The starting design is a 94-residue helical minibinder, and its target is the lactose-specific IIa component of the PTS system from Bacillota.

Starting design: SKTRFEIDQELSARVFDAAMDVLHADDDIASLRKAAKNLVQVAEDNVDISGEPDISLDSVDNILETTPKKDLKGRLITFAALVLSALFEALLAQ

Target: MSEEIASLAMRLIFSSGNAKSTAIQAIQKAEENITEAKELLKEAQAQLHEGHEIQTKLMQDEINGKQVEKSILLIHAQDHFMAADTVILLAKQILNLYERLDQDEAA

The two are predicted to dock like this:
């Protein structure tokens, strides 16, 4: 496996893992401090953006005729990205629920 | 004092840097051994990976003993990526 592809795969695992971890921390903070939870979720989205750029590069390379080495490592890295994307989507909905509950209690 | 977010970011950055050191190591047995064993040590020092039986100093020795030299760096890079994946699973379990 080329050093370039291995580097992209490791960076994708790292950015996606951080994004997922941060999004889960946002969920865990939401009951105590919804404002801090929203800031953590913004950070998780920023971390995932780095993974999205790597995915886009890999797809653009293939479209441009570059032979992108397909390995279990790269597939595994993309699974991490999709897991993080899904967790962030759900975390948005969970934070919305907590915010609605806070508004009802304040009323 | 540091928030949980800051602690986890610093911890994951240390393990990531050690994983990248395997990728960037010179392609010789001594350099690869040093980088791979350091990665396991950094991971063990920072998270509880005891539930990951395939990630240990013994696993590194086994890879070194059973892998032809031409394939060694590639397999240790895959091992480093597995360590990095296991880090995030361990962080979620804590």

Binder helix 1 runs along a target helix from Glu3 to Gln28 and also reaches target Leu40, Glu43 and Gln47. Binder helix 4 lies beside it, covering target residues from Ile13 to Ile24 and from Leu73 to His80.

All structures here are models, and their binding effects are computed rather than measured. Each trial alters the baseline, meaning the best design so far, and is compared with it.

## Trial 1: A13Q

Binder Ala13, on helix 1, only grazes target Phe14. What happens to binding in the A13Q variant?

Prediction: It likely goes up, and A13Q joins the baseline. Gln13 rests against target Phe14, so its longer side chain probably covers ring surface that a methyl group cannot reach.

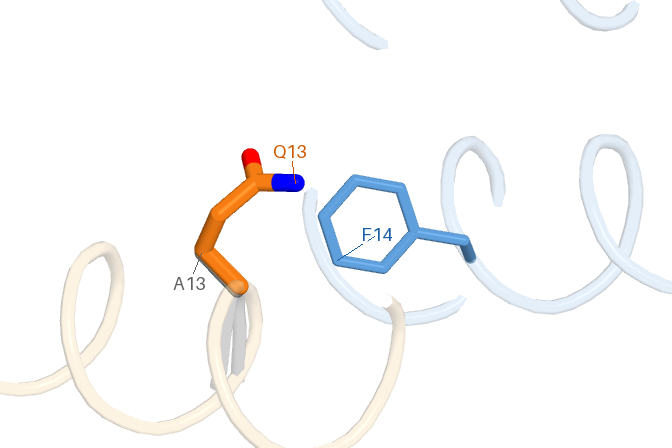
A13Q beside target Phe14, with the old side chain gray, the new one orange and target residues blue. Dashes in these pictures mark polar contacts in a single prediction; only those that persist from model to model count as bonds in the text.

## Trial 2: D8N

Binder Asp8, on helix 1, hydrogen-bonds to target Gln25. Is the D8N variant expected to keep, gain or lose binding?

Prediction: Likely to keep it, so the baseline stands. Asn8 merely brushes target Ser21 and Gln25, suggesting that neither the charge nor that hydrogen bond is essential.

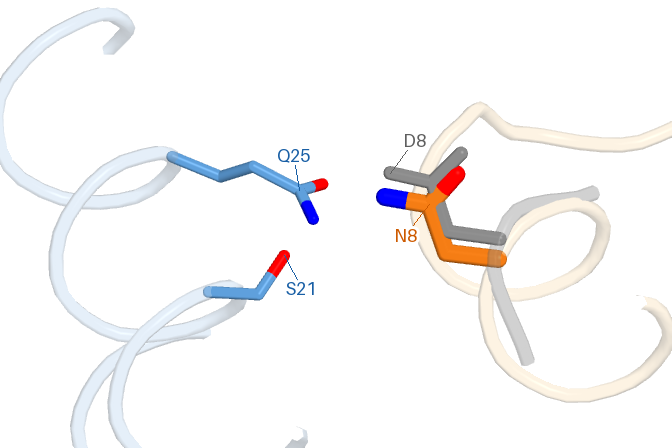
D8N with target Ser21 and Gln25.

## Trial 3: F88A

Binder Phe88, on helix 4, lies against target Phe14, Gly17 and Asn18. Does F88A enhance affinity over the baseline?

Prediction: No, predicted affinity is diminished. Ala88 scarcely reaches target Gly17 and His80, and neighbouring contacts rearrange. The ring probably fills the space over the target's glycine, which alanine leaves open.

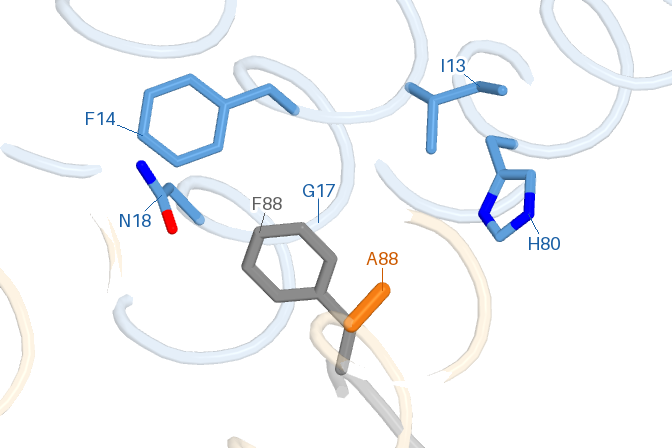
F88A with target Phe14, Gly17, Asn18 and His80.

## Trial 4: A19I

Binder Ala19, on helix 1, lightly touches target Met10. What happens to binding with A19I?

Prediction: It likely goes down. Ile19 presses on target Met10, but binder Ala81 loses contact with target Leu73. Added bulk here may hold helix 4 away from the target.

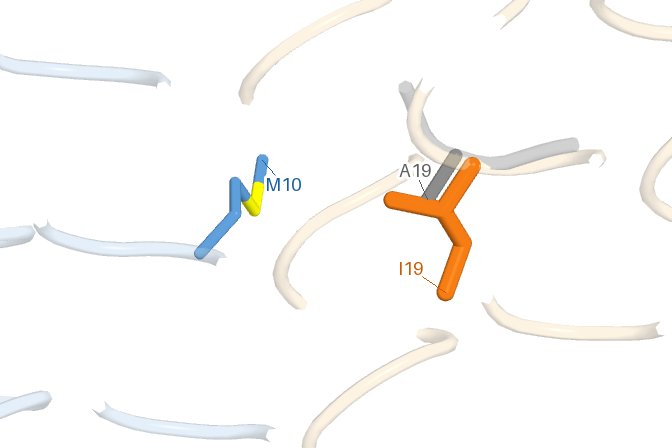
A19I with target Met10.

## Trial 5: F16M

Binder Phe16, on helix 1, sits against target Met10, Arg11 and Phe14. Should the F16M variant keep, gain or lose binding?

Prediction: Likely to keep it, and Phe16 stays. Met16 reaches the same target residues, although some contacts change elsewhere. A large nonpolar side chain appears sufficient, even without a ring.

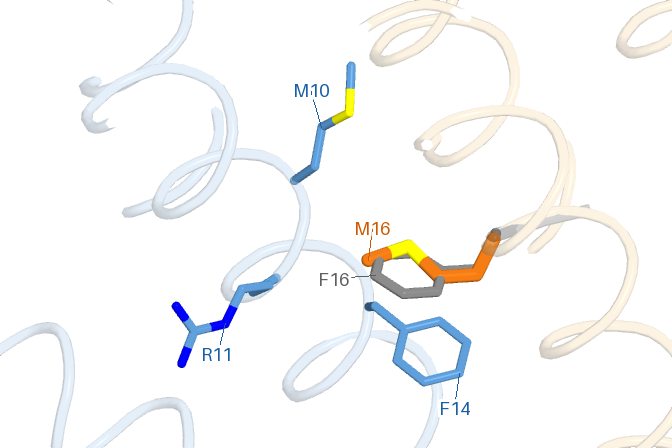
F16M with target Met10, Arg11 and Phe14.

## Trial 6: D8N, M20S, A81I

Binder Asp8 bonds to target Gln25, binder Met20 covers target Ser7 and Met10, and binder Ala81 meets target Met10 and Leu73. Do D8N, M20S and A81I together enhance affinity?

Prediction: No, computed affinity is comparable, and none is kept. Asn8 hydrogen-bonds to target Ser21, Ser20 hardly reaches target Met10, and Ile81 adds target Met1 and Ala6 to its contacts. Gains on helix 4 may offset losses on helix 1.

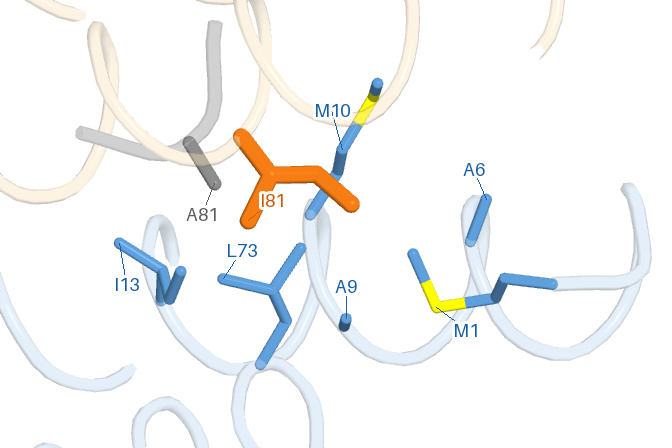
A81I with target Met1, Ala6, Met10 and Leu73.

## Trial 7: G74S, T78M, L92D

On binder helix 4, Gly74 and Thr78 make no lasting target contact, while Leu92 leans on target Lys20, Ser21 and Ile24. What happens to binding with G74S, T78M and L92D?

Prediction: It likely goes up, and all three enter the baseline. Ser74 grazes target Met1, Met78 settles on target Leu73, and Asp92 forms a salt bridge with target Lys20 while still touching Ile24. Both the nonpolar contact and the charge pair could help, but this trial cannot separate them.

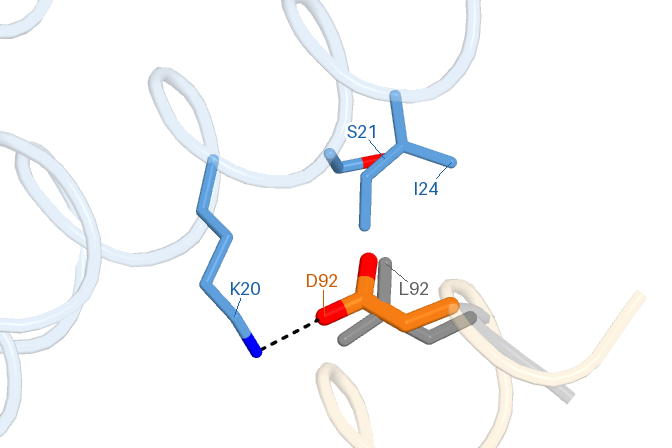
L92D with target Lys20, Ser21 and Ile24.

## Trial 8: F16N

Binder Phe16 still covers target Met10, Arg11 and Phe14. Is F16N expected to keep, gain or lose binding?

Prediction: Likely to lose binding. Asn16 touches target Phe14 and hydrogen-bonds to target Asn18, but the binder shifts and its Arg4 releases target Gln25 and Gln28. A short polar side chain probably covers this largely nonpolar patch poorly.

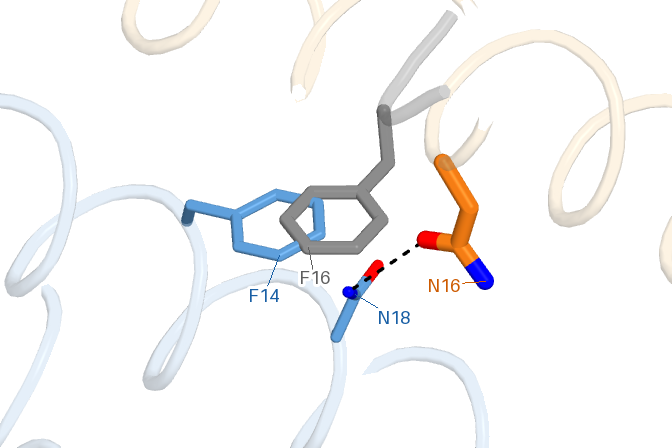
F16N with target Phe14 and Asn18, the old binder laid onto the new pose.

## Trial 9: L23I

Binder Leu23, on helix 1, contacts target Glu3, Ala6 and Ser7. Does L23I enhance affinity over the baseline?

Prediction: Yes, predicted affinity is enhanced, and L23I is carried forward. Ile23 trades target Ser7 for Met10. Binder Ala19, Ile77 and Met78 also gain contacts with target Met10, Ala6 and Ile72, respectively. Branching nearer the backbone may let both helices seat more snugly.

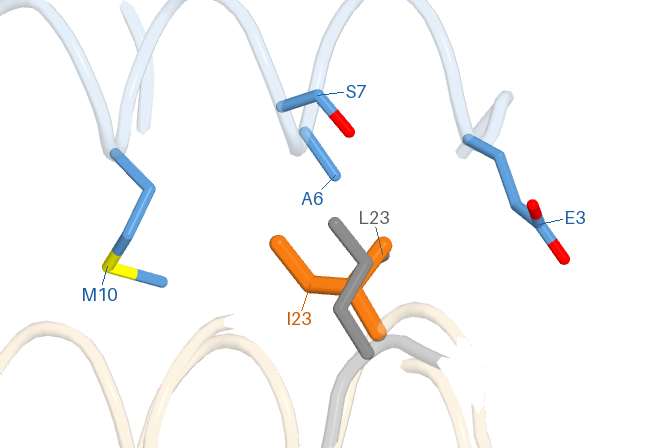
L23I with target Glu3, Ala6, Ser7 and Met10.

## Trial 10: S12D, I23R, D92N

Binder Ser12 hydrogen-bonds to target Asn18, binder Ile23 meets target Glu3, Ala6 and Met10, and binder Asp92 pairs with target Lys20. What happens to binding with S12D, I23R and D92N?

Prediction: It likely drops sharply. The binder cannot be placed reliably, so no contacts explain the result. Burying new charges and giving up a salt bridge are both plausible costs.

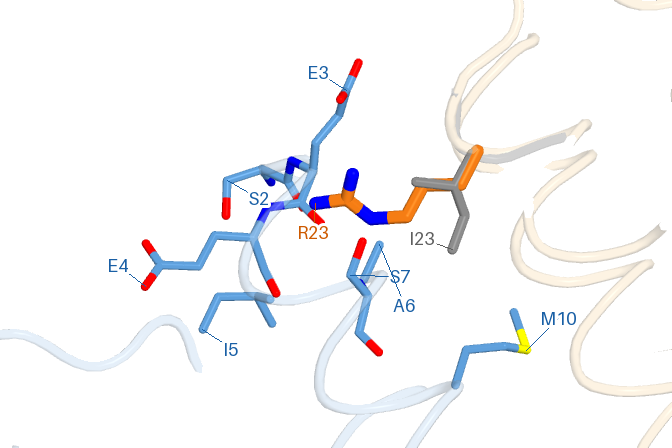
I23R near target Glu3, Ala6, Ser7 and Met10, the variant laid onto the earlier design's pose.

## Trial 11: F16R, K73F, Q94G

Binder Phe16 covers target Met10, Arg11 and Phe14, binder Lys73 forms a salt bridge with target Glu3, and the backbone of the binder's terminal Gln94 bonds to target Gln28. With F16R, K73F and Q94G, is binding kept, gained or lost?

Prediction: Much of it is likely lost. The binder shifts, with Arg16 against target Phe14 and Asn18, Phe73 against target Glu3, and Gly94 without a stable partner. Repulsion from target Arg11 and the missing salt bridge may both contribute.

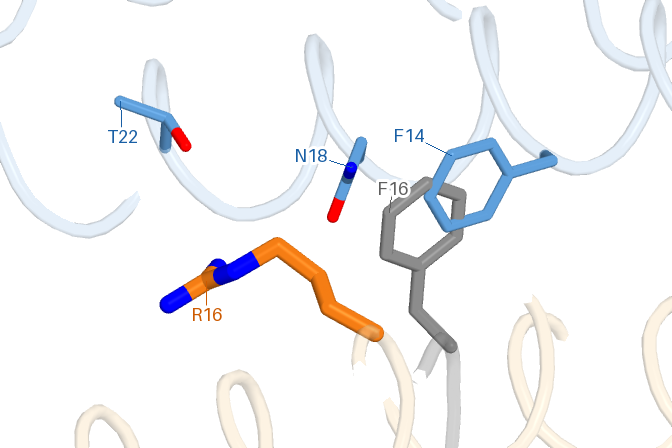
F16R with target Phe14, Asn18 and Thr22, the old binder laid onto the new pose.

## Trial 12: L84K

Binder Leu84, on helix 4, nestles among target Met10, Ile13 and Phe14. Does L84K enhance affinity?

Prediction: No, modelled affinity is greatly diminished. Lys84 retains target Ile13 and Phe14 and hydrogen-bonds to target His80, while binder Ser85 loses its own bond to that histidine. The new bond probably cannot repay the cost of burying a charge among nonpolar residues.

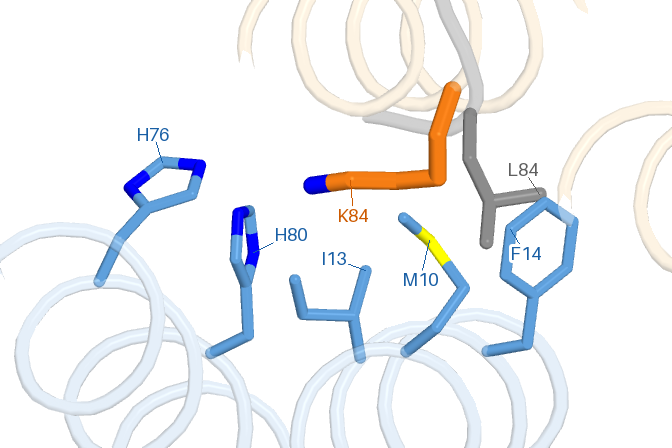
L84K with target Met10, Ile13, Phe14, His76 and His80.

## Trial 13: M78I

Binder Met78 rests on target Ile72 and Leu73. What happens to binding with M78I?

Prediction: It likely stays put, and Met78 remains. Ile78 only skims target Met1, which binder Ile77 now contacts. Either the methionine's contacts matter little or the new one compensates.

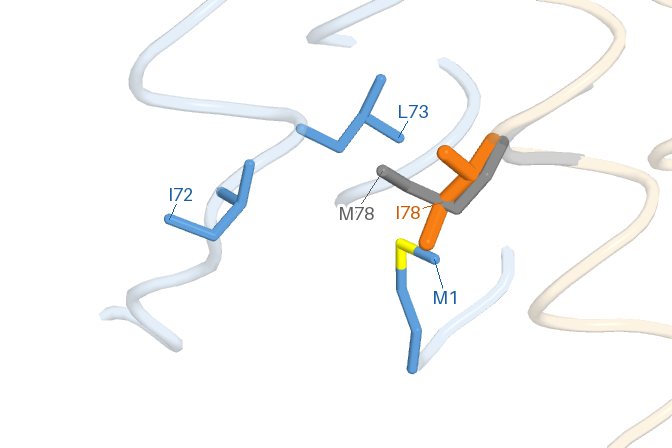
M78I with target Met1, Ile72 and Leu73.

## Trial 14: Q13V, F16V, A80T

Binder Gln13 and Phe16 share target Phe14, with Phe16 also covering target Met10 and Arg11, while binder Ala80 grazes that methionine. Should a variant with Q13V, F16V and A80T keep, gain or lose binding?

Prediction: Likely to lose a great deal. No dependable pose emerges, leaving the new contacts unknown. The shorter valines may expose target Phe14, but no single substitution can be blamed.

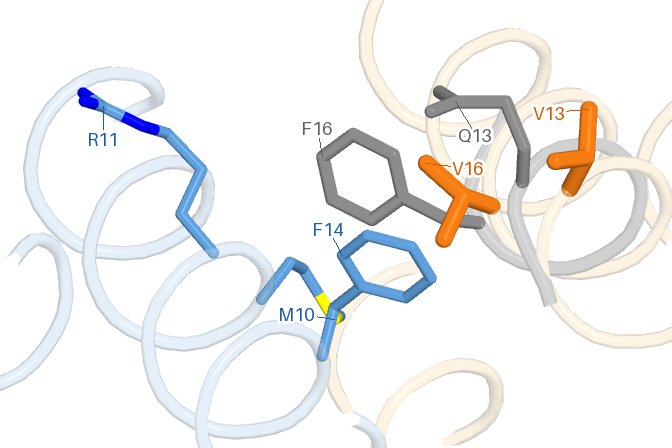
F16V and Q13V with target Met10, Arg11 and Phe14.

## Trial 15: I23F

Binder Ile23 fits against target Glu3, Ala6 and Met10. Does I23F enhance affinity?

Prediction: No, expected affinity is far lower. Phe23 touches target Glu3 and Ser7, giving up Ala6 and Met10, and distant binder Arg4 loses target Gln25 and Gln28. The ring may be too bulky, disturbing the fit along helix 1.

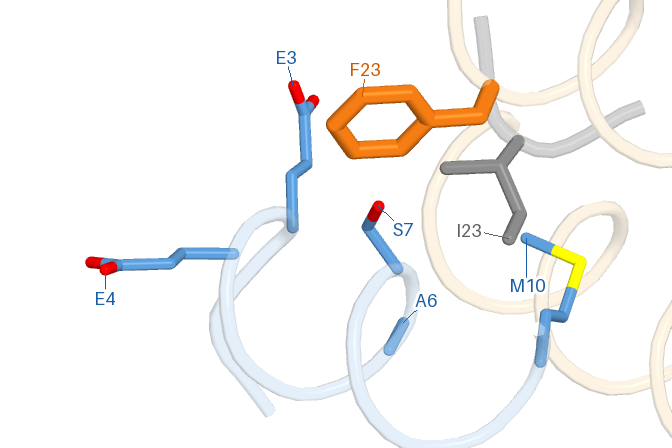
I23F with target Glu3, Ala6, Ser7 and Met10.

## Trial 16: I77V

Binder Ile77, on helix 4, contacts target Ala6. What happens to binding with I77V?

Prediction: It likely holds steady, leaving the baseline unchanged. Val77 only brushes target Met1, Ala6, Met10 and Leu73, so close packing here seems dispensable.

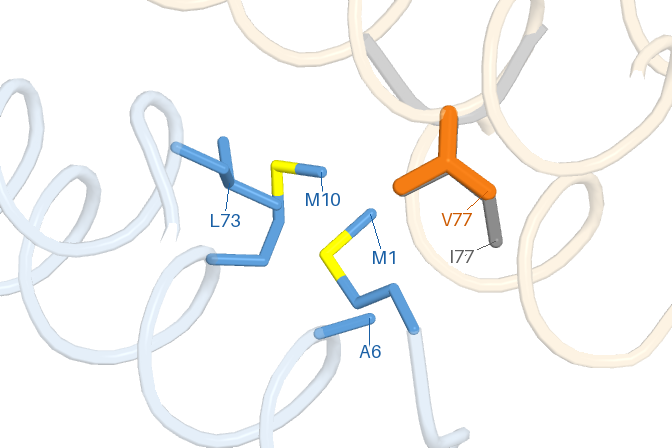
I77V with target Met1, Ala6, Met10 and Leu73.

## Trial 17: D8Y

Binder Asp8 retains its hydrogen bond to target Gln25. Is D8Y expected to keep, gain or lose binding?

Prediction: Likely to lose binding. Tyr8 just reaches target Ser21, binder Phe5 loses target Glu43, and binder Gln9 loses its bond to target Gln47. Since asparagine is tolerated without the Gln25 bond, tyrosine's bulk is the likelier cause.

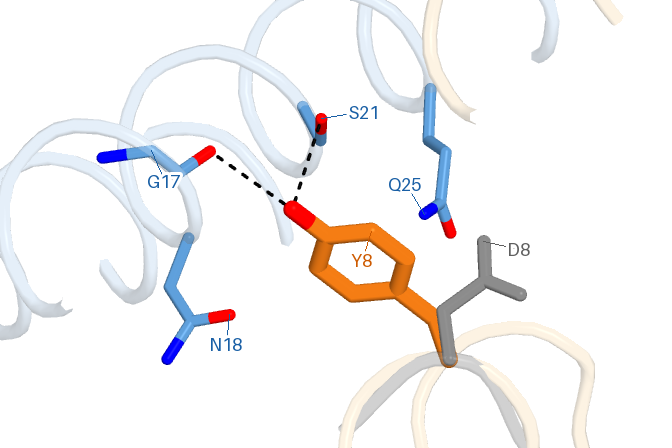
D8Y with target Gly17, Asn18, Ser21 and Gln25.

## Trial 18: R4Q, F16H, D92P

Binder Arg4 engages target Gln25 and Gln28, binder Phe16 covers target Met10, Arg11 and Phe14, and binder Asp92 meets target Lys20 and Ile24. Do R4Q, F16H and D92P enhance affinity?

Prediction: No, predicted affinity falls steeply. Gln4 has no lasting contact, His16 keeps only target Met10 and Phe14, and Pro92 keeps only target Ile24. These losses probably add up, and proline may also distort the end of helix 4.

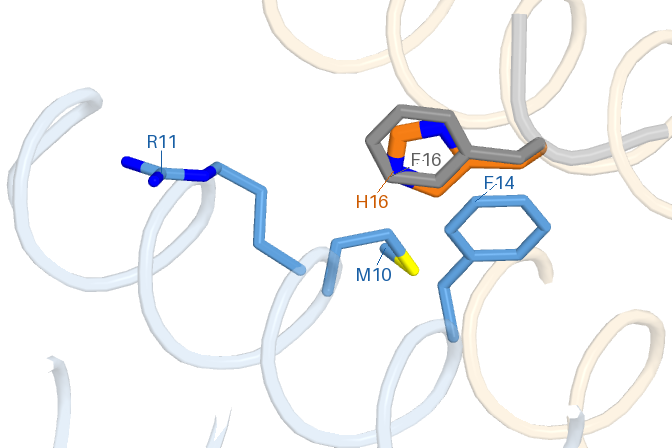
F16H with target Met10, Arg11 and Phe14.

## What the predictions favor

The best design carries A13Q, L23I, G74S, T78M and L92D, and is predicted to bind far better than the start.

Final design: SKTRFEIDQELSQRVFDAAMDVIHADDDIASLRKAAKNLVQVAEDNVDISGEPDISLDSVDNILETTPKKDLKSRLIMFAALVLSALFEALDAQ

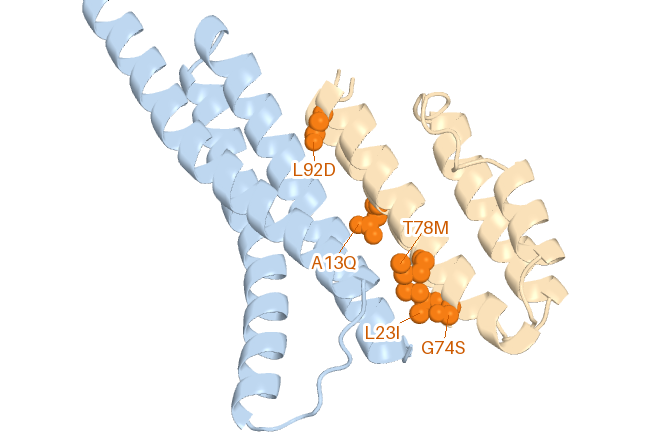
The final complex, with the target pale blue, the binder pale orange and side chains that differ from the start as orange spheres.

The predictions favor a nonpolar core over target Met10, Ile13, Phe14 and Gly17. On the binder, that means phenylalanine or methionine at 16, leucine at 84 and phenylalanine at 88. Glutamine at 13 extends the cover, while fit favors alanine over isoleucine at 19 and isoleucine over leucine at 23.

Around this core, the best design pairs binder Lys73 with target Glu3 and binder Asp92 with target Lys20, and makes hydrogen bonds through binder Arg4, Gln9, Ser12 and Ser85, though no trial isolates their value. Binder positions 77 and 78 tolerate modest nonpolar changes. The predictions argue against a charge at 84, a short polar residue at 16, a small residue at 88, and added bulk at 8, 19 or 23.